Designing a minibinder against a germin-like protein from asterids

Target sequence: MARFPALNGQSAVLNFPPGSVNPTHTHPKASKLLLLVGGSLQVGFIDTTNKLFNQTLQTGDMFVFPKGLVHFQYNCDPKDNALAMSAFGSANEGTESFPNSVFNTIIDDEMLAKSFKTDFLTIQKIKTGLSGKI

Starting binder sequence: DFARKFRVRFFGPENTIELLELFINMVEFLENSPEIPEYFKKKFRKLRKKINKDVEKFERDPDSEEIKKVFIKFGREFIEILMEALQ

This is the structural model for those sequences.
Amino acid sequence: MARFPALNGQSAVLNFPPGSVNPTHTHPKASKLLLLVGGSLQVGFIDTTNKLFNQTLQTGDMFVFPKGLVHFQYNCDPKDNALAMSAFGSANEGTESFPNSVFNTIIDDEMLAKSFKTDFLTIQKIKTGLSGKI
Amino acid sequence: DFARKFRVRFFGPENTIELLELFINMVEFLENSPEIPEYFKKKFRKLRKKINKDVEKFERDPDSEEIKKVFIKFGREFIEILMEALQ
């Protein structure tokens, strides 16, 4: 949960409660620098060959998420918050959440089911979960 | 004051003026925050000016190993100021 993200995606202070995740997302227009100020945080990105680069950060660690790559942050600590700062190389970094970019589009459910090699019901369950409806 | 000396580690691509520019953006965020006392804003402003001087130097003569060293040094200075401000 970000405390107050900038309107144009500039620097922010980010608080990650225990067990919280910033789900996989991209910033198509800018790289992101993250500095961990408190707690611990699991971070990573997936490169263009589908290889995962990840790291568990401690306070004082810095991590760069390359422009355009899918990445995530996850506080796997069951008790302690993680506090981070982030900054982008551009004021117009953009944010594309992977679940929304795929499932909250005009792409019909049959095509999604075929693409994920699953059935229509499973696609509907995913869309329902992303909308906050259980 | 060894308890205040942070081990700053950096995980990212080698290169390098863009890293310093990212870091300038982070410092400016705090420098311009109304919640930060002026005493600490002056320290962040001083740090940002040091980083800008090095960016100008490296634009003329890039040296990725020296940029990495400088980035870690500025990261350490930044964290020291920030942790002092949070007390």

Every structure and outcome here comes from computational prediction, and none has been tested experimentally.

Q: The starting binder is the first template. How does Asn25Glu/Phe71Tyr compare with it?

A: Computed binding goes down, and the candidate cannot be placed reliably. Asn25, in the binder's first helix, hydrogen-bonds with target Ser11 and Phe88, while Phe71, in its third helix, rests against target Leu33 and Met62. A new charge or a hydroxyl beside nonpolar side chains could be responsible.

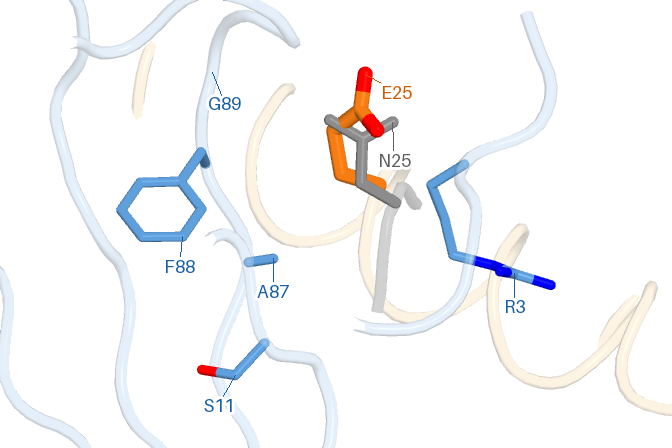
Asn25Glu near target Ser11 and Phe88, with the old side chain gray, the new one orange and target residues blue. Dashes in these pictures mark polar contacts in a single prediction; the text goes by what most predictions agree on, which may be fewer bonds.

Q: What does Phe11Tyr/Asn25Asp/Leu82Val do?

A: It is predicted to weaken binding. Tyr11, on the binder's strand, keeps phenylalanine's contacts, and Val82 still meets target Val37. Asp25, however, trades target Ser11 and Phe88 for Ala6 and Leu7. The binder shifts, and its Arg9 loses a salt bridge to target Asp61. Both acidic replacements at position 25 accompany setbacks, suggesting a neutral side chain fits better.

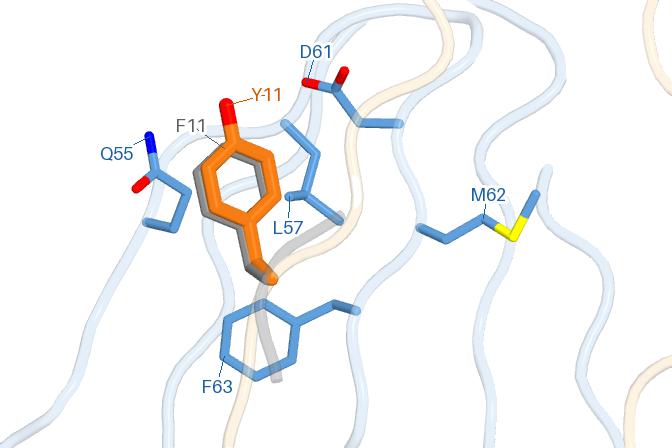
Phe11Tyr beside target Gln55, Leu57, Asp61 and Phe63.

Q: How does Phe10Ile/Leu22Met fare?

A: The modelled interface improves, and this candidate becomes the template. Ile10 covers target Met62 and Val64 as phenylalanine did. In the first helix, Met22 retains target Ser31, Leu33 and Phe88 and exchanges Gly89 for Lys32, while binder Glu18 gains a hydrogen bond to the Ser31 backbone. Flexible methionine may follow this surface better, though either mutation could account for the gain.

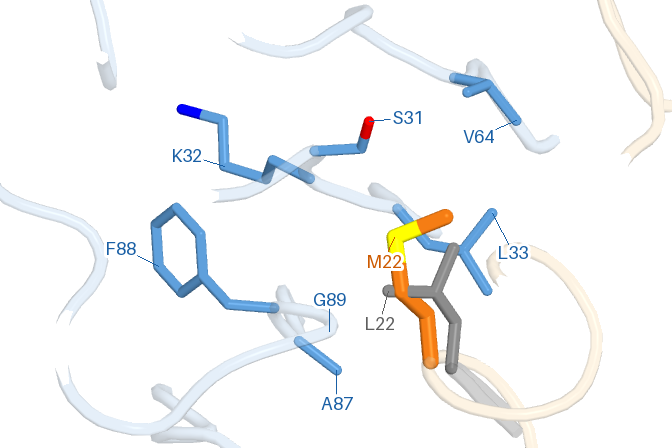
Leu22Met among target Ser31, Lys32, Leu33 and Phe88.

Q: What comes of Arg7Lys/Phe29Met/Glu35Asn?

A: Computed binding drops. Met29, in the first helix, keeps phenylalanine's contacts with target Ser11, Val13 and Met85 and adds Ala6 and Ala12. Lys7 only grazes the target, as arginine did, and position 35 stays clear of it. These contacts offer no evident cause.

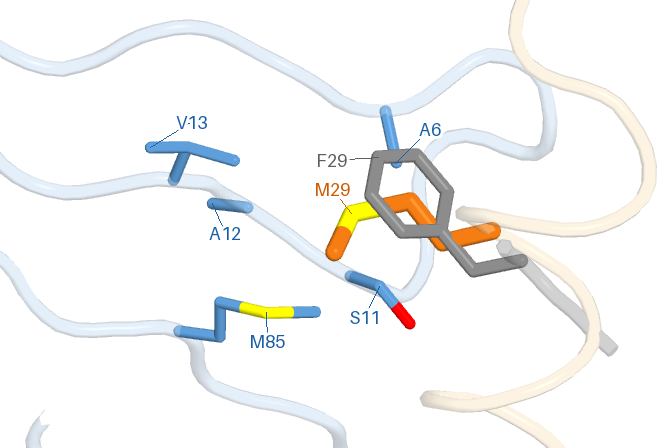
Phe29Met near target Ser11, Ala12, Val13 and Met85.

Q: What is the effect of Phe11His/Met26Trp?

A: The modelled interface deteriorates sharply, leaving no dependable placement. The template's Phe11 lies against target Gln55, Leu57, Asp61 and Phe63, and its Met26, in the first helix, nestles among target Leu33, Leu35 and Met85 to Ala87. Histidine may be too polar for the former site, or tryptophan too bulky for the latter.

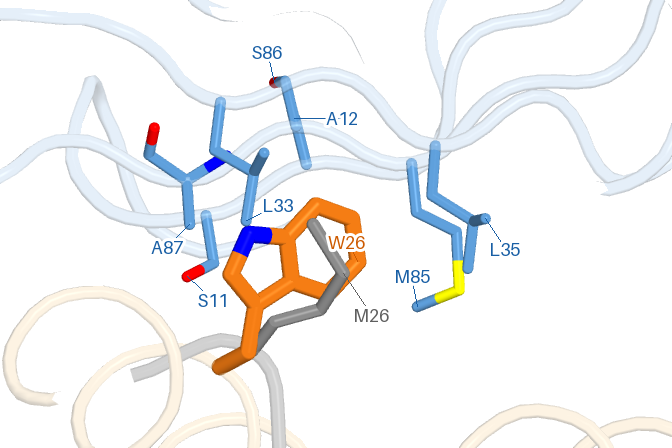
Met26Trp with target Leu33, Leu35, Met85 and Ala87.

Q: Where does Glu59Lys/Phe78Ile/Leu86Lys lead?

A: Binding is predicted to weaken. Ile78, in the third helix, still touches target Leu35, though the smaller side chain may cover it less well. Lys59 is away from the interface and Lys86 at its fringe. Elsewhere, binder Pro13 loses target Phe45, and Glu18 loses its bond to the target's Ser31 backbone.

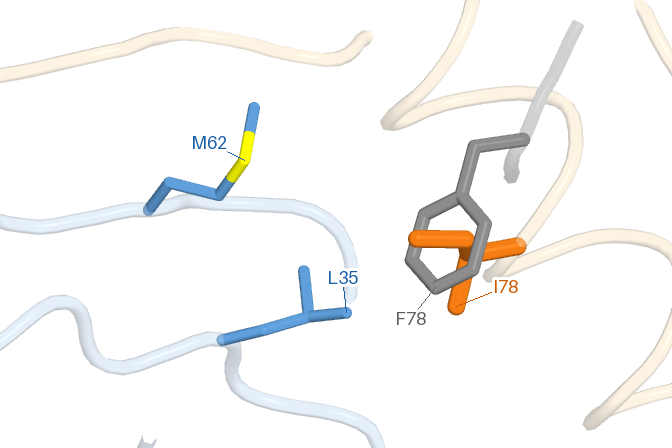
Phe78Ile beside target Leu35 and Met62.

Q: And Arg9Ala/Pro13Ala/Met26Asp?

A: Computed binding falls steeply, and the binder's position becomes uncertain. Alanine cannot make Arg9's salt bridge to target Asp61, and it replaces the proline ring that met target Phe45 and Pro66. Asp26 would bring a charge between target Leu33 and Leu35, probably a costly burial, although the effects cannot be separated.

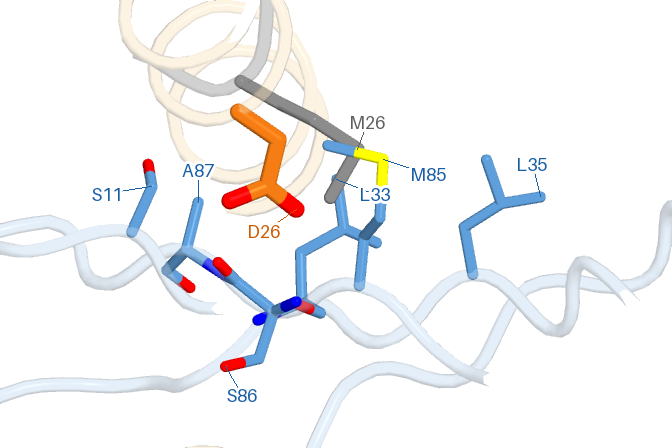
Met26Asp overlaid on the template's pose, near target Leu33, Leu35 and Met85.

Q: What happens with Met26Arg/Asp61Glu?

A: A large loss of binding is predicted, with no trustworthy arrangement of the chains. The binder's own Asp61 sits in a loop off the interface, so its conservative replacement is the less likely cause. Arginine is long like methionine, but its charge presumably suits the greasy patch at target Leu33, Leu35 and Met85 poorly.

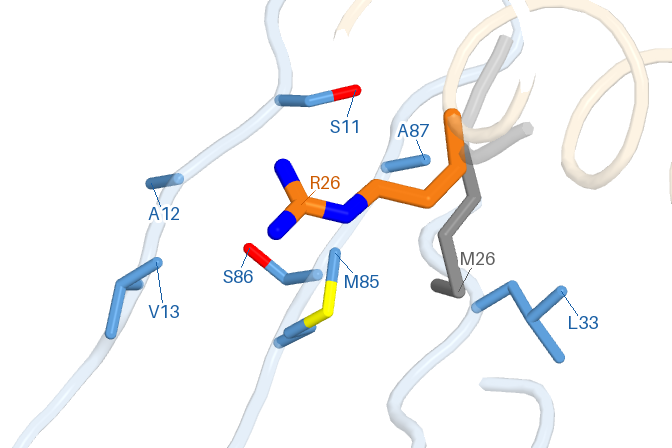
Met26Arg overlaid on the template's pose, near target Leu33, Met85 and Ala87.

Q: How does Phe11Asn/Glu18Pro/Asp61Lys turn out?

A: The modelled interface deteriorates badly, and no reliable complex emerges. Asn11 lacks the ring that lay against target Leu57 and Phe63. Pro18 cannot reproduce glutamate's hydrogen bonds to target Ser31 and may disturb the first helix. Either seems a likelier cause than the remote binder position 61.

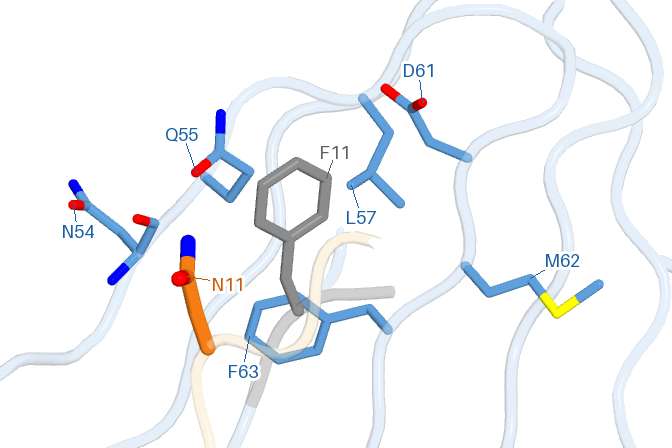
Phe11Asn overlaid on the template's pose, near target Gln55, Leu57 and Phe63.

Q: What does Glu21Trp/Asp61Lys/Pro62Trp change?

A: Computed binding declines. Glu21, in the first helix, only brushed target Gly89, whereas Trp21 reaches Met1 at the target's terminus. Binder positions 61 and 62 remain outside the interface. The added contact does not explain the decline.

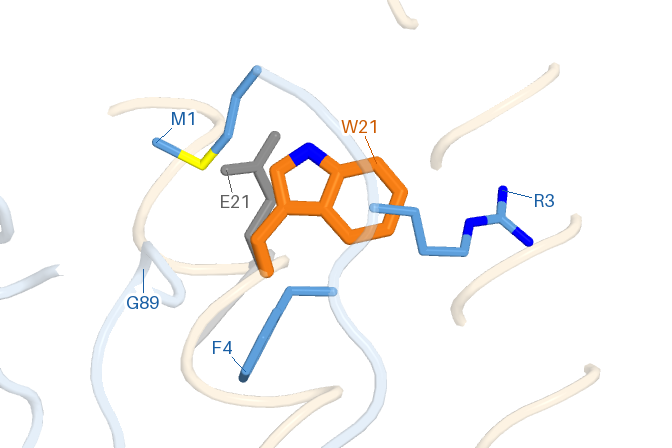
Glu21Trp near target Met1 and Gly89.

Q: What is the result of Ala3Phe/Asn25Gln/Met26Leu?

A: This combination is predicted to weaken binding. Gln25 preserves asparagine's hydrogen bonds and also touches target Gln10, while Phe3 makes no lasting contact. Leu26 stays in methionine's site but loses target Leu35, hinting that a shorter, branched side chain cannot span the patch.

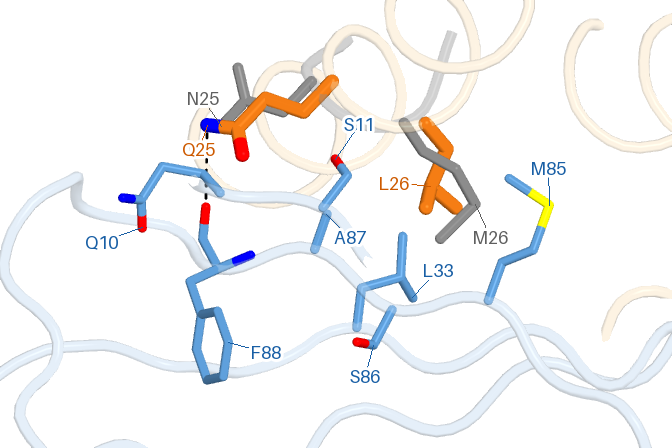
Met26Leu and Asn25Gln with target Gln10, Ser11, Leu33 and Met85.

Q: How does the template respond to Glu18Leu/Leu19Arg?

A: Computed binding goes down markedly. In the first helix, Leu18 keeps target Gly89 but cannot form glutamate's hydrogen bonds to Ser31. Position 19 moves from target Leu33 to Val64, now carrying a charge. Lost polar bonding and a charge against nonpolar surface could both contribute.

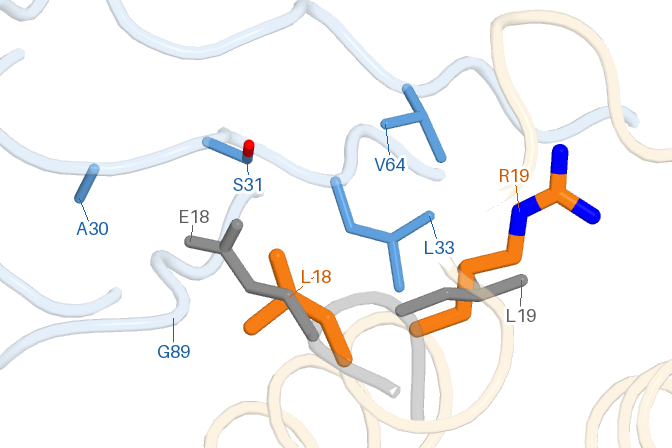
Glu18Leu and Leu19Arg near target Ser31, Leu33, Val64 and Gly89.

Q: What about Met22Val/Asp61Trp?

A: The modelled interface deteriorates. Val22 gives up target Ser31 and Lys32 for Ala87 and Gly89, and binder Glu18 and Asn25 lose hydrogen bonds to the target's backbone. With Trp61 off the interface, the likelier cause is valine, which is short and less comfortable in a helix.

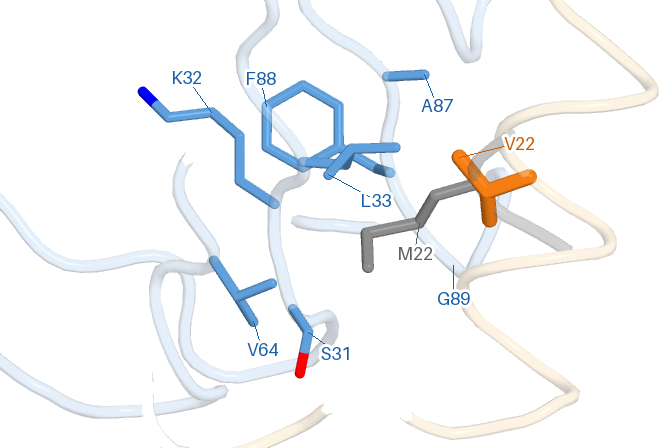
Met22Val among target Ser31, Lys32, Leu33 and Phe88.

Q: What follows from Gly12Leu/Glu18Asn/Leu86Met?

A: Binding is predicted to weaken greatly. The shorter Asn18 no longer reaches target Ser31. Leu12 replaces a glycine just after the binder's strand and may strain that loop, since neighboring Ile10 and Pro13 lose target Val64 and Phe45, respectively. Met86 remains peripheral.

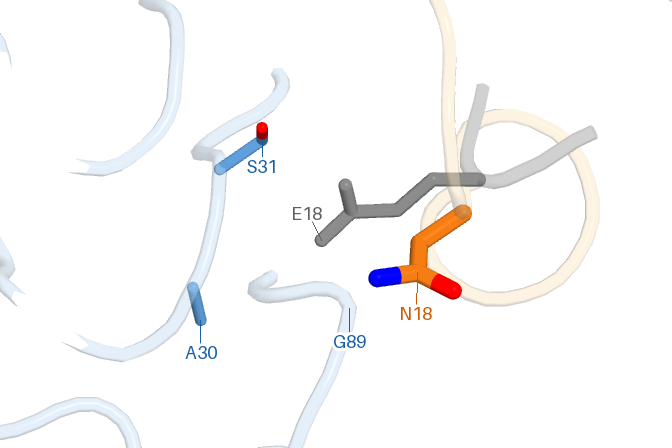
Glu18Asn near target Ser31 and Gly89.

Q: How does Phe11Trp/Glu18Asn compare?

A: Computed binding is much lower. Trp11 keeps the backbone hydrogen bonds to target Met62 and Val64 but loses Leu57 and Asp61, so the larger ring may fit poorly. Asn18 again makes no hydrogen bond to target Ser31, and the blame cannot be divided.

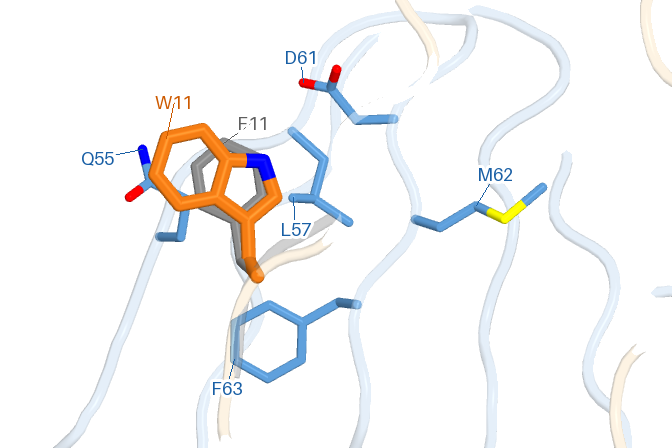
Phe11Trp beside target Gln55, Leu57, Asp61 and Phe63.

Q: What does Arg7Lys/Glu14Val/Phe29Met do?

A: Computed binding goes up substantially, and this candidate becomes the template. Lys7 skims target Thr59 to Asp61, Val14 skims Val64 as glutamate did, and Met29 touches Ser11 and Ala12 while giving up Val13 and Met85. Binder Leu19 gains target Val64 and Met22 gains Ala87 and Gly89, although Glu18 and Asn25 lose hydrogen bonds to the target's backbone.

Arg7Lys/Phe29Met fared worse when joined by Glu35Asn, so the difference lies in adding Val14, keeping Glu35, or both. Removing a charge near target Val64 plausibly helps.

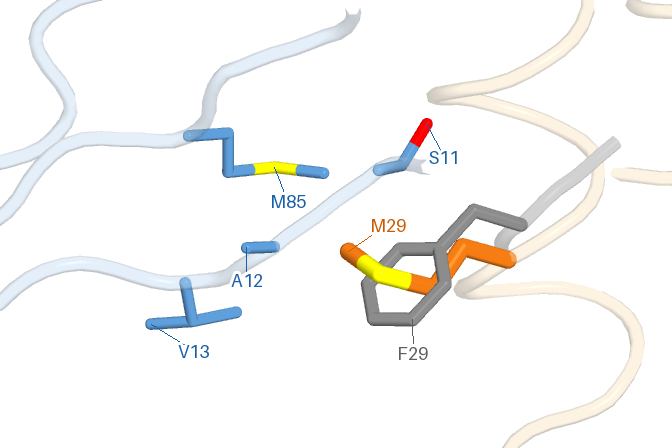
Phe29Met with target Ser11, Ala12, Val13 and Met85.

Q: What is the effect of Val8Ile/Met26Leu on this template?

A: The modelled interface deteriorates considerably. Ile8, just before the binder's strand, loses valine's light touch on target Gly60 and Met62. Leu26 keeps target Leu35 this time but loses Leu33 and Leu34. In both candidates carrying it, leucine covers less than methionine, which may explain part of the loss.

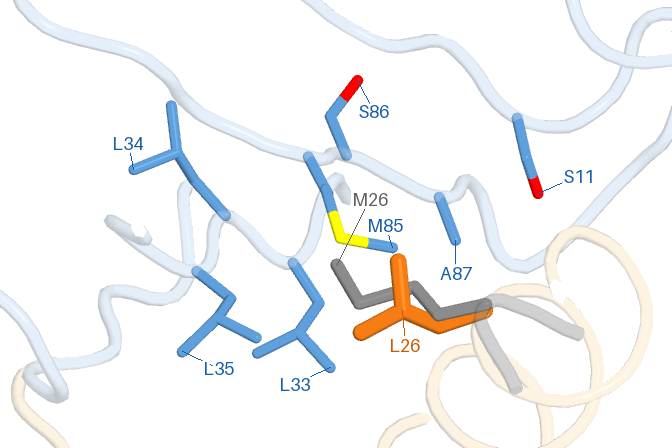
Met26Leu among target Leu33, Leu34, Leu35 and Met85.

Q: How does Val8Ile/Arg9Thr/Ala85Met fare?

A: It is predicted to weaken binding severely. Thr9 retains the backbone hydrogen bond to target Met62 but lacks the salt bridge to Asp61, touching Gln55 and Phe63 instead. The binder shifts, and its Pro13 and Leu19 leave target Val64. Binder Met85 stays off the interface. The salt bridge may anchor the strand, but Ile8, present in both of these latest setbacks, is also suspect.

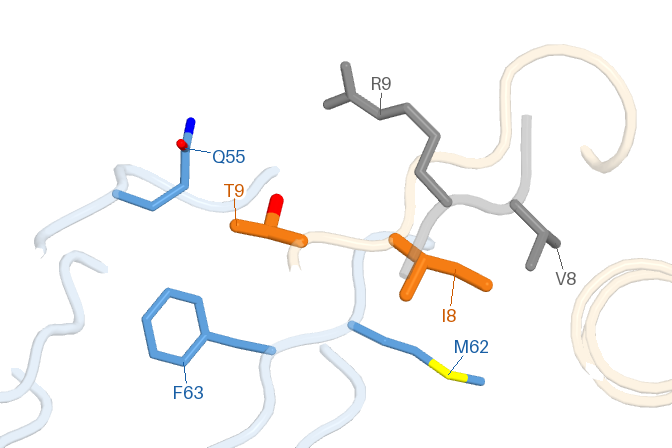
Arg9Thr and Val8Ile near target Gln55, Met62 and Phe63, with the old binder overlaid on the new pose.

The best design carries Arg7Lys/Phe10Ile/Glu14Val/Leu22Met/Phe29Met. Its interface is modelled with confidence, and its predicted binding is far stronger than the starting binder's.

Final sequence: DFARKFKVRIFGPVNTIELLEMFINMVEMLENSPEIPEYFKKKFRKLRKKINKDVEKFERDPDSEEIKKVFIKFGREFIEILMEALQ

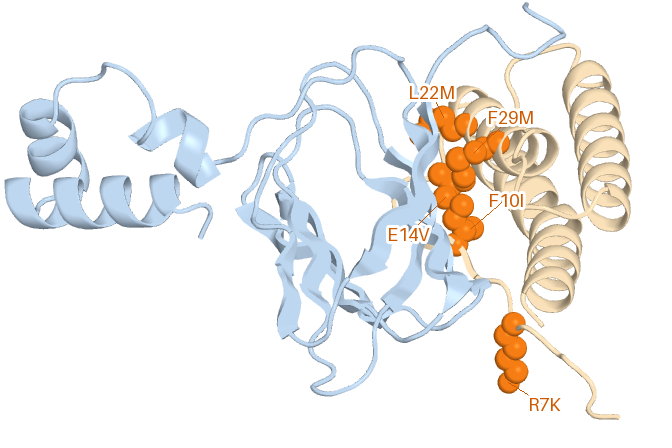
The final complex, with the target pale blue, the binder pale orange and side chains that differ from the start as orange spheres.

The predictions favor a binder strand that pairs with the target backbone at Met62 and Val64. On it, they favor Arg9 for the salt bridge to target Asp61, nonpolar Ile10, and Phe11 against target Leu57 and Phe63, followed by Gly12 and Pro13. In the first helix, they favor flexible methionines at 22 and 26, spreading over target Lys32 to Leu35 and Met85 to Gly89, along with nonpolar Leu19, neutral Asn25 and Glu18, although its bond to the target's Ser31 backbone proves dispensable. Met29 is favored only in combination, alongside Lys7 and Val14. From the third helix, hydrophobic Phe71, Phe78, Leu82 and Met83 cover target Leu33, Leu35 and Val37.

The predictions disfavor charge, bulk or branching at binder position 26, acids at 25, valine at 22, isoleucine at 8, and the replacements tried for Arg9, Phe11 and Glu18. Because every candidate combines mutations, each of these preferences remains an inference.